# Mutations in a nanobody designed against Pcc1

A tyrosine, carried on a helix among leucines, phenylalanines and acidic side chains, was the most distinctive residue of the site examined on the transcription factor Pcc1 from Cuniculiplasma. The site also took in the target's N-terminal strand, and the binder was a nanobody (VHH). All structures and binding effects described here, however plausible, were computed rather than measured.

Target sequence: MHIDLSLSGSKETIDTFLKCASPENDGFVIMERVESEKLTIKINNVKLSSIYSLTDEFLKIFEIVEKIFEDYS

Starting nanobody: EVQLVESGGGLVQAGGSLRLSCAASGSISDDSTMRWYRQAPGKQRELVASIRRGVMELYVDSVKGRFTISRDNAENTLYLQMNSLKPEDTAVYYCWDGPYGNPDVGYWGQGTQVTVSS

Structure prediction before any mutation:
Amino acid sequence: MHIDLSLSGSKETIDTFLKCASPENDGFVIMERVESEKLTIKINNVKLSSIYSLTDEFLKIFEIVEKIFEDYS
Amino acid sequence: EVQLVESGGGLVQAGGSLRLSCAASGSISDDSTMRWYRQAPGKQRELVASIRRGVMELYVDSVKGRFTISRDNAENTLYLQMNSLKPEDTAVYYCWDGPYGNPDVGYWGQGTQVTVSS
């Protein structure tokens, strides 16, 4: 199964998310910064249950990063 | 106790477009996840697209570049813009709203039929 996940946020949020979440560009999960405020995560050749787990983990990390920057605004 | 009502389905020729709407009654949290699913006759219900807070959009590969999910918090409404429709897109489309991280807990709409003729 193949999906595209798009995350939108400030440049700082995307930069920090990449540092926290981007250990593997190995053909299953590929993260591409296509714009300063948008990240595309391609998830390939995985079962549907794995997609739910991966997207859930990415959403949790993204929320934590967003909250860090919200506390200083 | 969120109620979801889909609309906008119908019959369209291949290559055509439809816009599905999902009106929500009650309060939808900004951090809830909303999704579109579809079910073709004799097949399992499958994920089509998902959106959370307008910051995360997810598309399955079969609809990427053709479908766009969006959410209007002021109107309490979820949309699916469907372009370049194919006969394979024929299905009942369901709106879903649920808590973050648990796809098995949430609210389903009744469904709207989309039929794409060749």
């Amino acid at each position: 199964m193949h999906i595209d996940l798009s995350l939108s946020g400030s440049k700082e949020t995307i930069d920090t998310f990449l540092k926290c979440a981007s250990p593997e560009n190995d053909g299953f999960v590929i993260m591409e910064r296509v714009e300063s405020e948008k990240l595309t995560i391609k998830i390939n050749n995985v079962k549907l249950s794995s997609i739910y787990s991966l997207t859930d983990e990415f959403l949790k990390i993204f929320e934590i990063v967003e909250k860090i920057f919200e506390d200083y605004s | 106790e969120v109620q979801l009502v889909e609309s906008g389905g119908g019959l369209v020729q291949a290559g055509g477009s439809l816009r599905l709407s999902c009106a929500a009654s009650g309060s939808i949290s900004d951090d809830s996840t909303m999704r579109w699913y579809r079910q073709a006759p004799g097949k399992q219900r499958e994920l089509v697209a998902s959106i959370r807070r307008g910051v995360m959009e997810l598309y399955v590969d079969s609809v990427k570049g053709r479908f766009t999910i969006s959410r209007d918090n002021a109107e309490n409404t979820l949309y699916l813009q469907m372009n370049s429709l194919k006969p394979e897109d024929t299905a009942v489309y369901y709106c879903w709203d649920g808590p973050y991280g648990n796809p098995d807990v949430g609210y389903w709409g009744q469904g709207t039929q989309v039929t794409v003729s060749s």

Residues are numbered sequentially along each chain, not by an antibody convention, and all mutations were in the binder.

## Round 1: L58Q

The binder bearing L58Q was predicted to stick to the target less well than the starting design. The mutation replaced a hydrophobic CDR2 side chain with a polar amide. Neither binder could be placed reliably on the target, so contacts could not explain the loss, and Leu58 was kept.

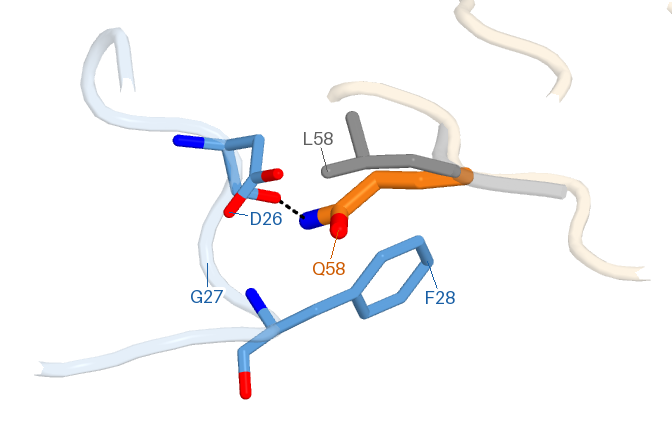
L58Q near target Asp26, Gly27 and Phe28, with the old binder laid onto the new pose, the old side chain gray, the new one orange and target residues blue. Throughout, dashed lines are the polar contacts of just the one model drawn; the text goes by what most predictions agree on, which may be fewer bonds.

## Round 2: L58P, Y59V and Y100V

For L58P and Y59V in CDR2, with Y100V in CDR3, the prediction was weaker binding. Proline restricts the backbone and removes an amide hydrogen, while each valine replaced an aromatic ring. The binding orientation remained uncertain, no single mutation could be blamed, and the set was dropped.

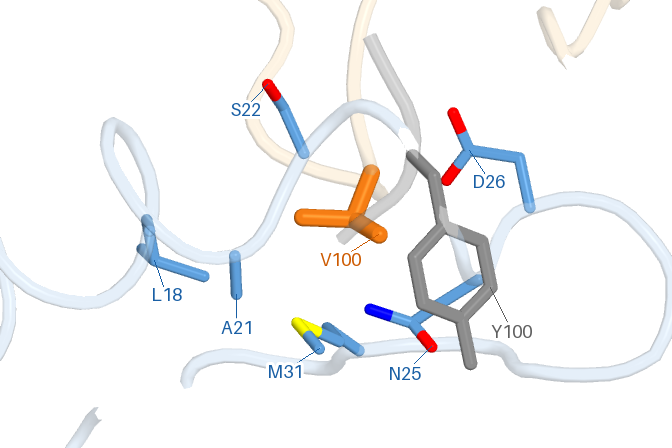
Y100V with target Leu18, Ala21, Ser22, Asn25, Asp26 and Met31, the old binder overlaid on the new pose.

## Round 3: R53S, E57L and Y59N

The R53S, E57L and Y59N variant's modelled grip was looser than that of the starting design. These mutations stripped CDR2 of a positive charge, a negative charge and an aromatic ring. Without a dependable model of the complex, the cause stayed unresolved, and none was retained.

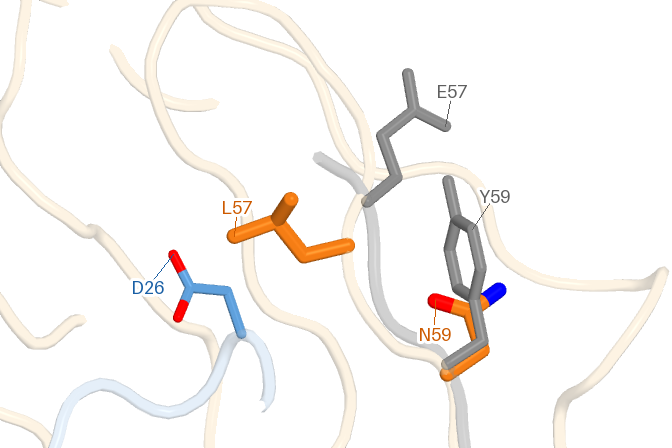
E57L and Y59N with target Asp26, the old binder overlaid on the new pose.

## Round 4: L58Y

With L58Y, the binder was expected to adhere less well than the starting design, which remained the best design so far. Its placement was again uncertain. Glutamine, tyrosine and, in combination, proline had all fared worse at this CDR2 position, suggesting a preference for leucine.

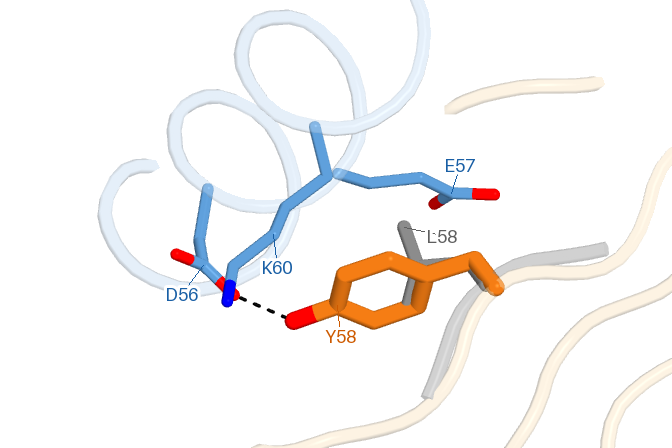
L58Y with target Asp56, Glu57 and Lys60, the old binder superposed on the new pose.

## Round 5: V55A

For V55A, the computed outcome was poorer binding. Alanine offers less hydrophobic surface than valine and favors an extended backbone less. Either property might have mattered in CDR2, but no trustworthy contacts were available to distinguish them. Val55 stayed.

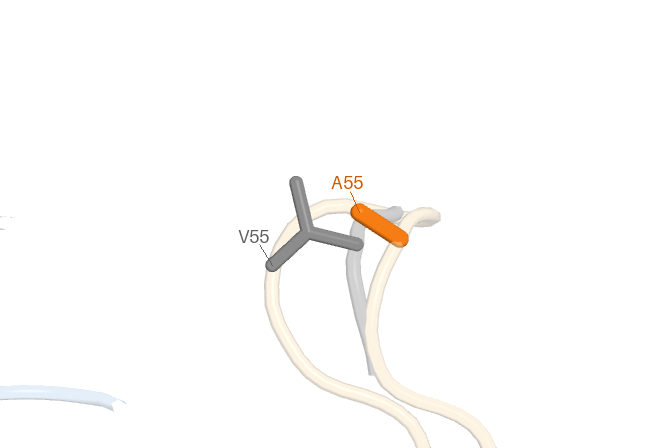
V55A, with the old binder superposed on the new pose and no target residue close enough to draw.

## Round 6: R35W

The R35W variant's predicted grip was tighter than before. Whereas the Arg35 binder had no well-defined position on the target, this one did, with Trp35 of CDR1 resting against target Tyr52. A broad, rigid indole probably suited the tyrosine ring better than a flexible, charged arginine. This variant became the best design so far.

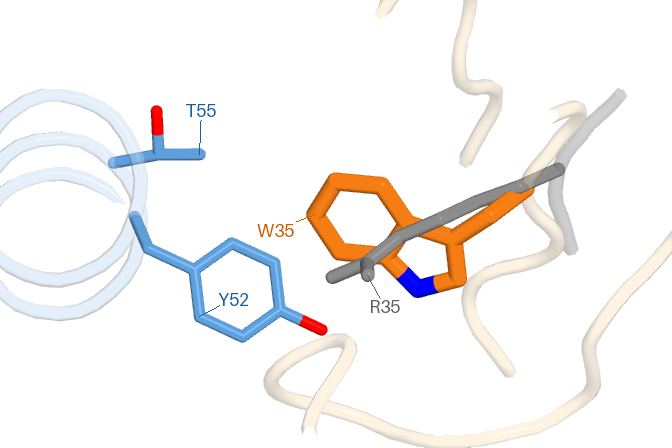
R35W with target Tyr52 and Thr55.

## Round 7: R52Y

The binder bearing R52Y was predicted to stick far better than the best design so far. In CDR2, Arg52 had lain against target Glu63 and formed salt bridges with Glu63 and Glu66. The new tyrosine still touched Glu63, hydrogen-bonded to it and also packed against target Leu59. Elsewhere, binder Met56 gained contact with target Thr55, while binder Tyr100 lost its packing against target Asp56.

Although arginine complemented the acidic residues, a ring able to cover the leucine while keeping a polar interaction apparently served this helix better. R52Y was carried forward.

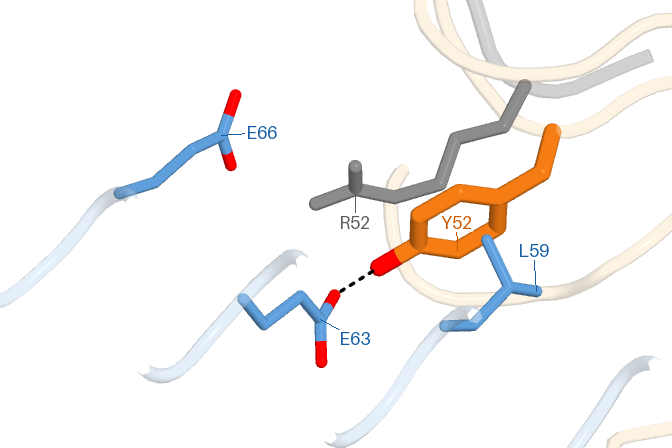
R52Y with target Leu59, Glu63 and Glu66.

## Round 8: T33W

For T33W, the prediction was essentially no difference. Thr33 of CDR1 had only grazed target Leu59, whereas tryptophan packed against Leu5, Thr55 and Leu59. Binder Tyr52 reached target Phe62 but lost its packing and hydrogen bond with Glu63, and binder Met56 exchanged target Thr55 for Phe58 and Phe62. The gains and losses may have cancelled, and the mutation was not adopted in this round.

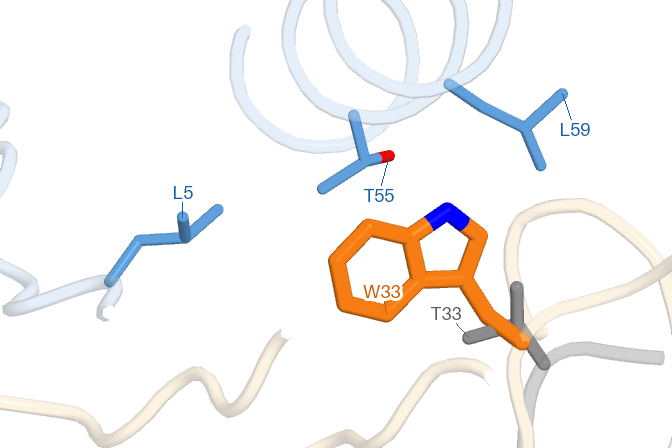
T33W with target Leu5, Thr55 and Leu59.

## Round 9: T33W, Y100R and D104E

The variant combining T33W, Y100R and D104E had a tighter modelled grip than the best design so far. In place of threonine's marginal contact with target Leu59, Trp33 packed against target Leu5 and Thr55 and hydrogen-bonded to the Thr55 backbone. Binder Trp35 also reached Thr55. Binder Tyr52 again traded target Glu63 for Phe62, and binder Met56 traded target Thr55 for Phe58.

In CDR3, Tyr100 had brushed target Tyr52, but Arg100 made no lasting contact, nor did either residue at position 104. Since T33W alone had been neutral, one or both CDR3 mutations seemed to contribute indirectly, perhaps through charge or loop shape. Their individual shares could not be separated, and all three mutations were carried forward.

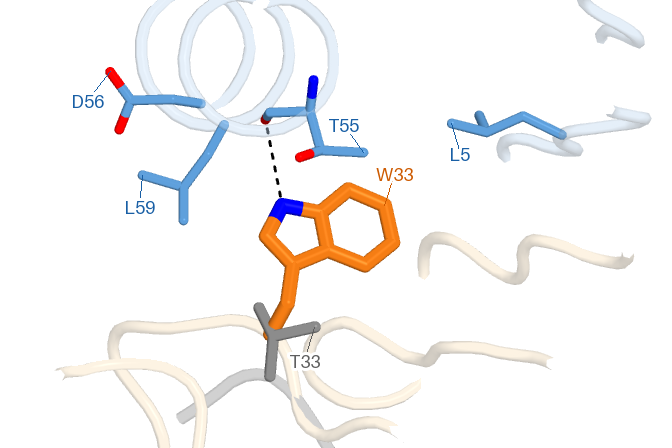
T33W with target Leu5, Thr55, Asp56 and Leu59.

## Round 10: W35R

Bearing the reversion W35R, the binder was expected to hold the target less well. Trp35 had packed against target Tyr52 and Thr55, and arginine kept only the tyrosine contact. Binder Trp33 lost target Leu5 and its hydrogen bond to the Thr55 backbone, and binder Tyr52 lost target Phe62, although binder Met56 gained Thr55 and Leu59.

Together with round 6, this suggested that the indole both covered the helix and helped to seat neighboring binder residues. Trp35 was retained.

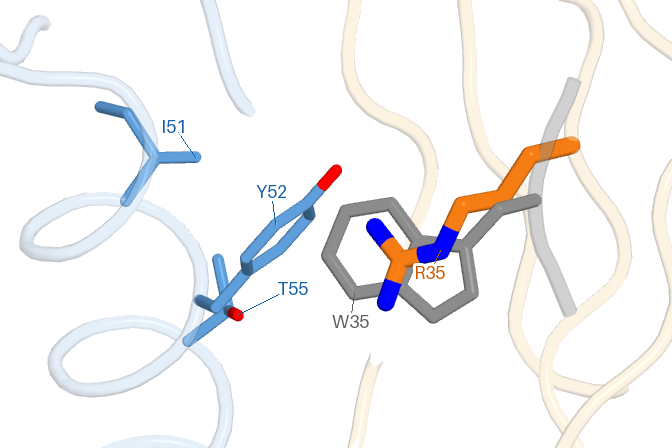
W35R with target Ile51, Tyr52 and Thr55.

## Round 11: D30I, G54D and G106N

For D30I, G54D and G106N, computed binding was about the same. Positions 30 in CDR1 and 106 in CDR3 had no persistent target contact before or after. In CDR2, Asp54 only skimmed target Ser8, where glycine had made no stable contact. Binder Trp96 and Pro99 gained packing against target Tyr52 without evident benefit, and the mutations were set aside.

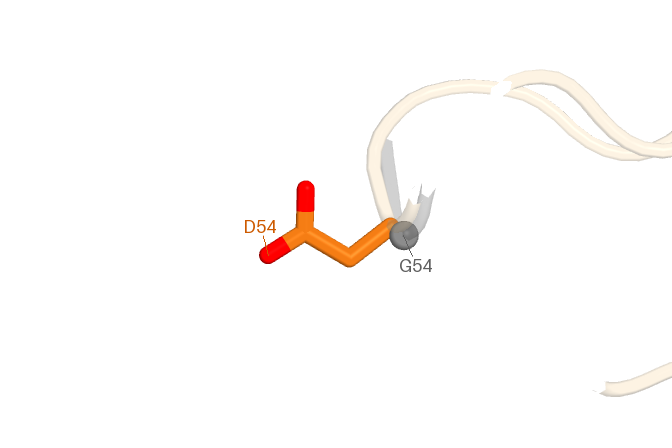
G54D, with no target residue close enough to draw.

## Round 12: P99D

The P99D variant's predicted grip was neither appreciably tighter nor looser. Neither proline nor aspartate at this CDR3 position engaged the target consistently, which may explain why a substantial change in charge and backbone freedom was tolerated. Pro99 was kept.

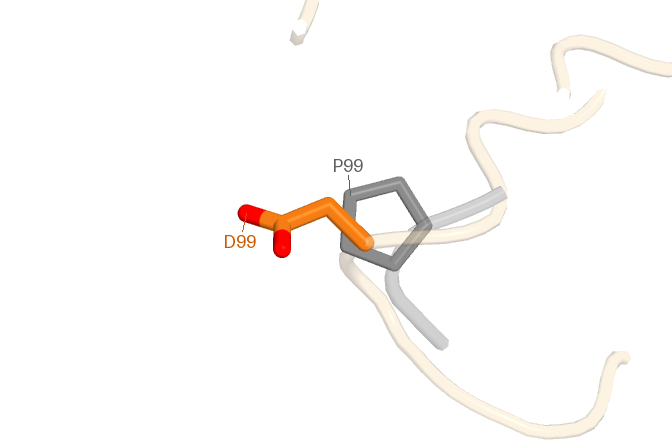
P99D, with no target residue within drawing distance.

## Round 13: V105I

The binder bearing V105I was predicted to stick about as well as the best design so far. The mutation slightly enlarged a CDR3 side chain that lacked sustained target contact in either form, so the added surface presumably had nothing on the target to cover. It was not retained.

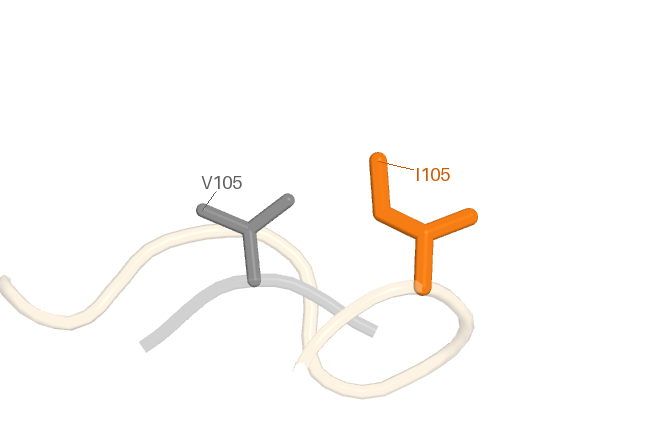
V105I, with the old binder overlaid on the new pose and no target residue near enough to draw.

## Round 14: V55L

For V55L, the prediction was weaker binding. Both valine and leucine at this CDR2 position packed against target Phe62 and made a backbone-to-backbone hydrogen bond with target Ser8, so the contacts did not explain the difference. Alanine had also fared worse in the starting design. Valine's intermediate size, or its β-branched preference for an extended backbone, could account for both results. Val55 remained.

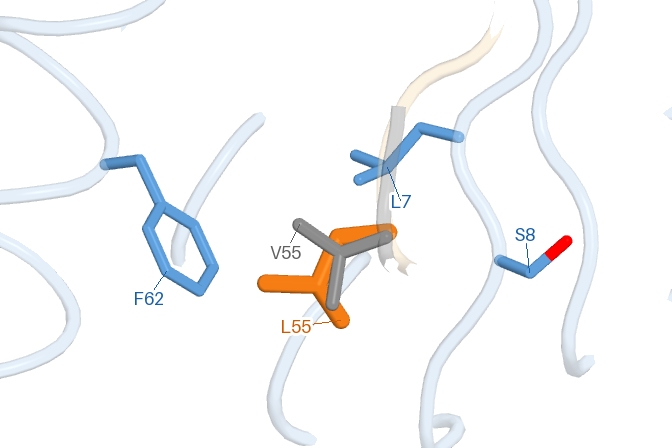
V55L with target Leu7, Ser8 and Phe62.

## Round 15: S32Y, W33S and Y52A

The S32Y, W33S and Y52A variant's modelled grip was looser than before. In CDR1, Tyr32 lost serine's faint contact with target Leu59, and Ser33 kept none of tryptophan's interactions with target Leu5 and Thr55. In CDR2, Ala52 still touched target Leu59 but no longer reached Phe62. Binder Trp35 lost Thr55, and binder Met56 shifted from target Phe58 to Thr55.

Binder Arg53 gained packing and a salt bridge with target Glu63, which did not compensate. The loss of aromatic packing was a likely cause, though the mutations were not separated here. All were discarded.

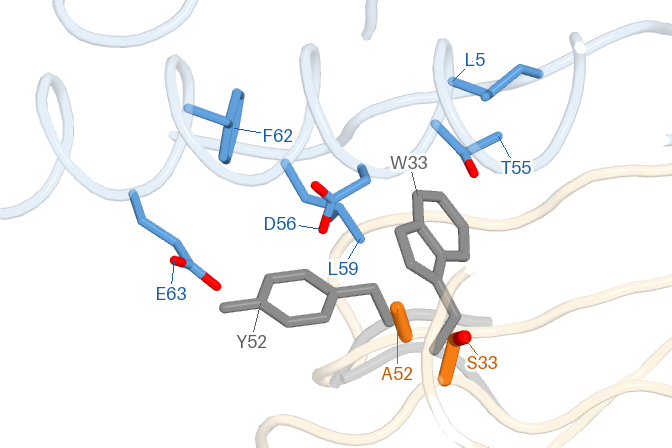
W33S and Y52A with target Leu5, Thr55, Asp56, Leu59, Phe62 and Glu63.

## Round 16: Y52V

With Y52V, the binder was expected to adhere less well than the best design so far. Valine preserved this CDR2 position's contact with target Leu59 but not with Phe62. Binder Trp33 also lost target Leu5 and its hydrogen bond to the Thr55 backbone, and binder Trp35 lost Thr55.

In return, binder Met56 reached Leu59, and binder Arg53 and Arg100 formed salt bridges with target Glu63 and Asp56, respectively. As in round 7, aromatic packing appeared to be worth more than exposed charge pairs, which compete with water. The binder kept its tyrosine.

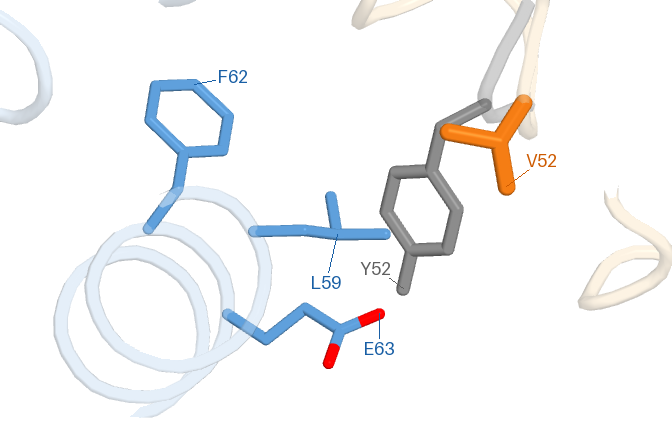
Y52V with target Leu59, Phe62 and Glu63.

## The final design

The best design overall came from round 9 and carried T33W, R35W, R52Y, Y100R and D104E. It was predicted to bind far better than the starting nanobody, with a confidently modelled interface.

Final sequence: EVQLVESGGGLVQAGGSLRLSCAASGSISDDSWMWWYRQAPGKQRELVASIYRGVMELYVDSVKGRFTISRDNAENTLYLQMNSLKPEDTAVYYCWDGPRGNPEVGYWGQGTQVTVSS

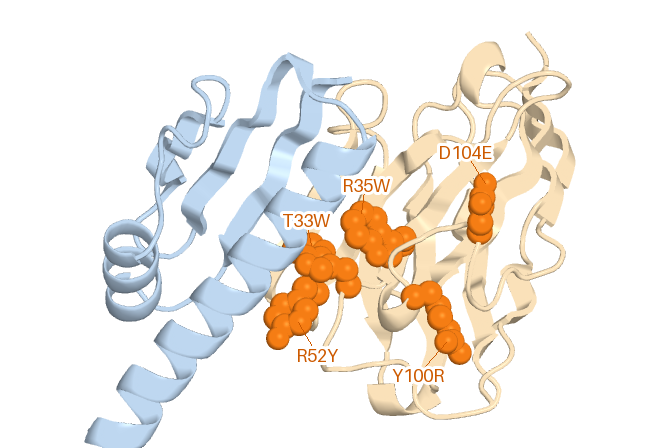
The whole final complex, with the target pale blue, the binder pale orange and side chains that differ from the start as orange spheres.

## What the predictions favored against Pcc1

The predictions favored large aromatic side chains facing the target helix. Binder Trp35 covered target Tyr52 and Thr55, and binder Tyr52 covered target Leu59 and Phe62, with both choices supported by single mutations. Binder Trp33 bridged target Leu5 and Thr55, although it was part of an improvement only alongside Y100R and D104E. Binder Tyr37 and Pro103 also met the target tyrosine, and binder Leu47 lay against target Leu48.

The model also paired CDR2 with the target's N-terminal strand. Backbone hydrogen bonds joined binder Val55, Glu57, Tyr59 and framework Asp61 to target Ser8, Ser6, Asp4 and His2, respectively. Hydrophobic side chains lined this pairing: binder Met56 against target Leu5, Leu7, Phe58 and Phe62, binder Leu58 against Ile3 and Leu5, and binder Val60 against Ile3. Binder Arg53 and Lys64 added salt bridges to target Glu66 and Asp4, though Lys64 also lay near the like-charged target Lys42.

Among the residues tried, the predictions favored valine at binder position 55 and leucine at 58, although the latter was varied only while the orientation was uncertain. They disfavored arginine at 35 or 52 and smaller side chains at 52, even when salt bridges came in exchange for the lost aromatic packing.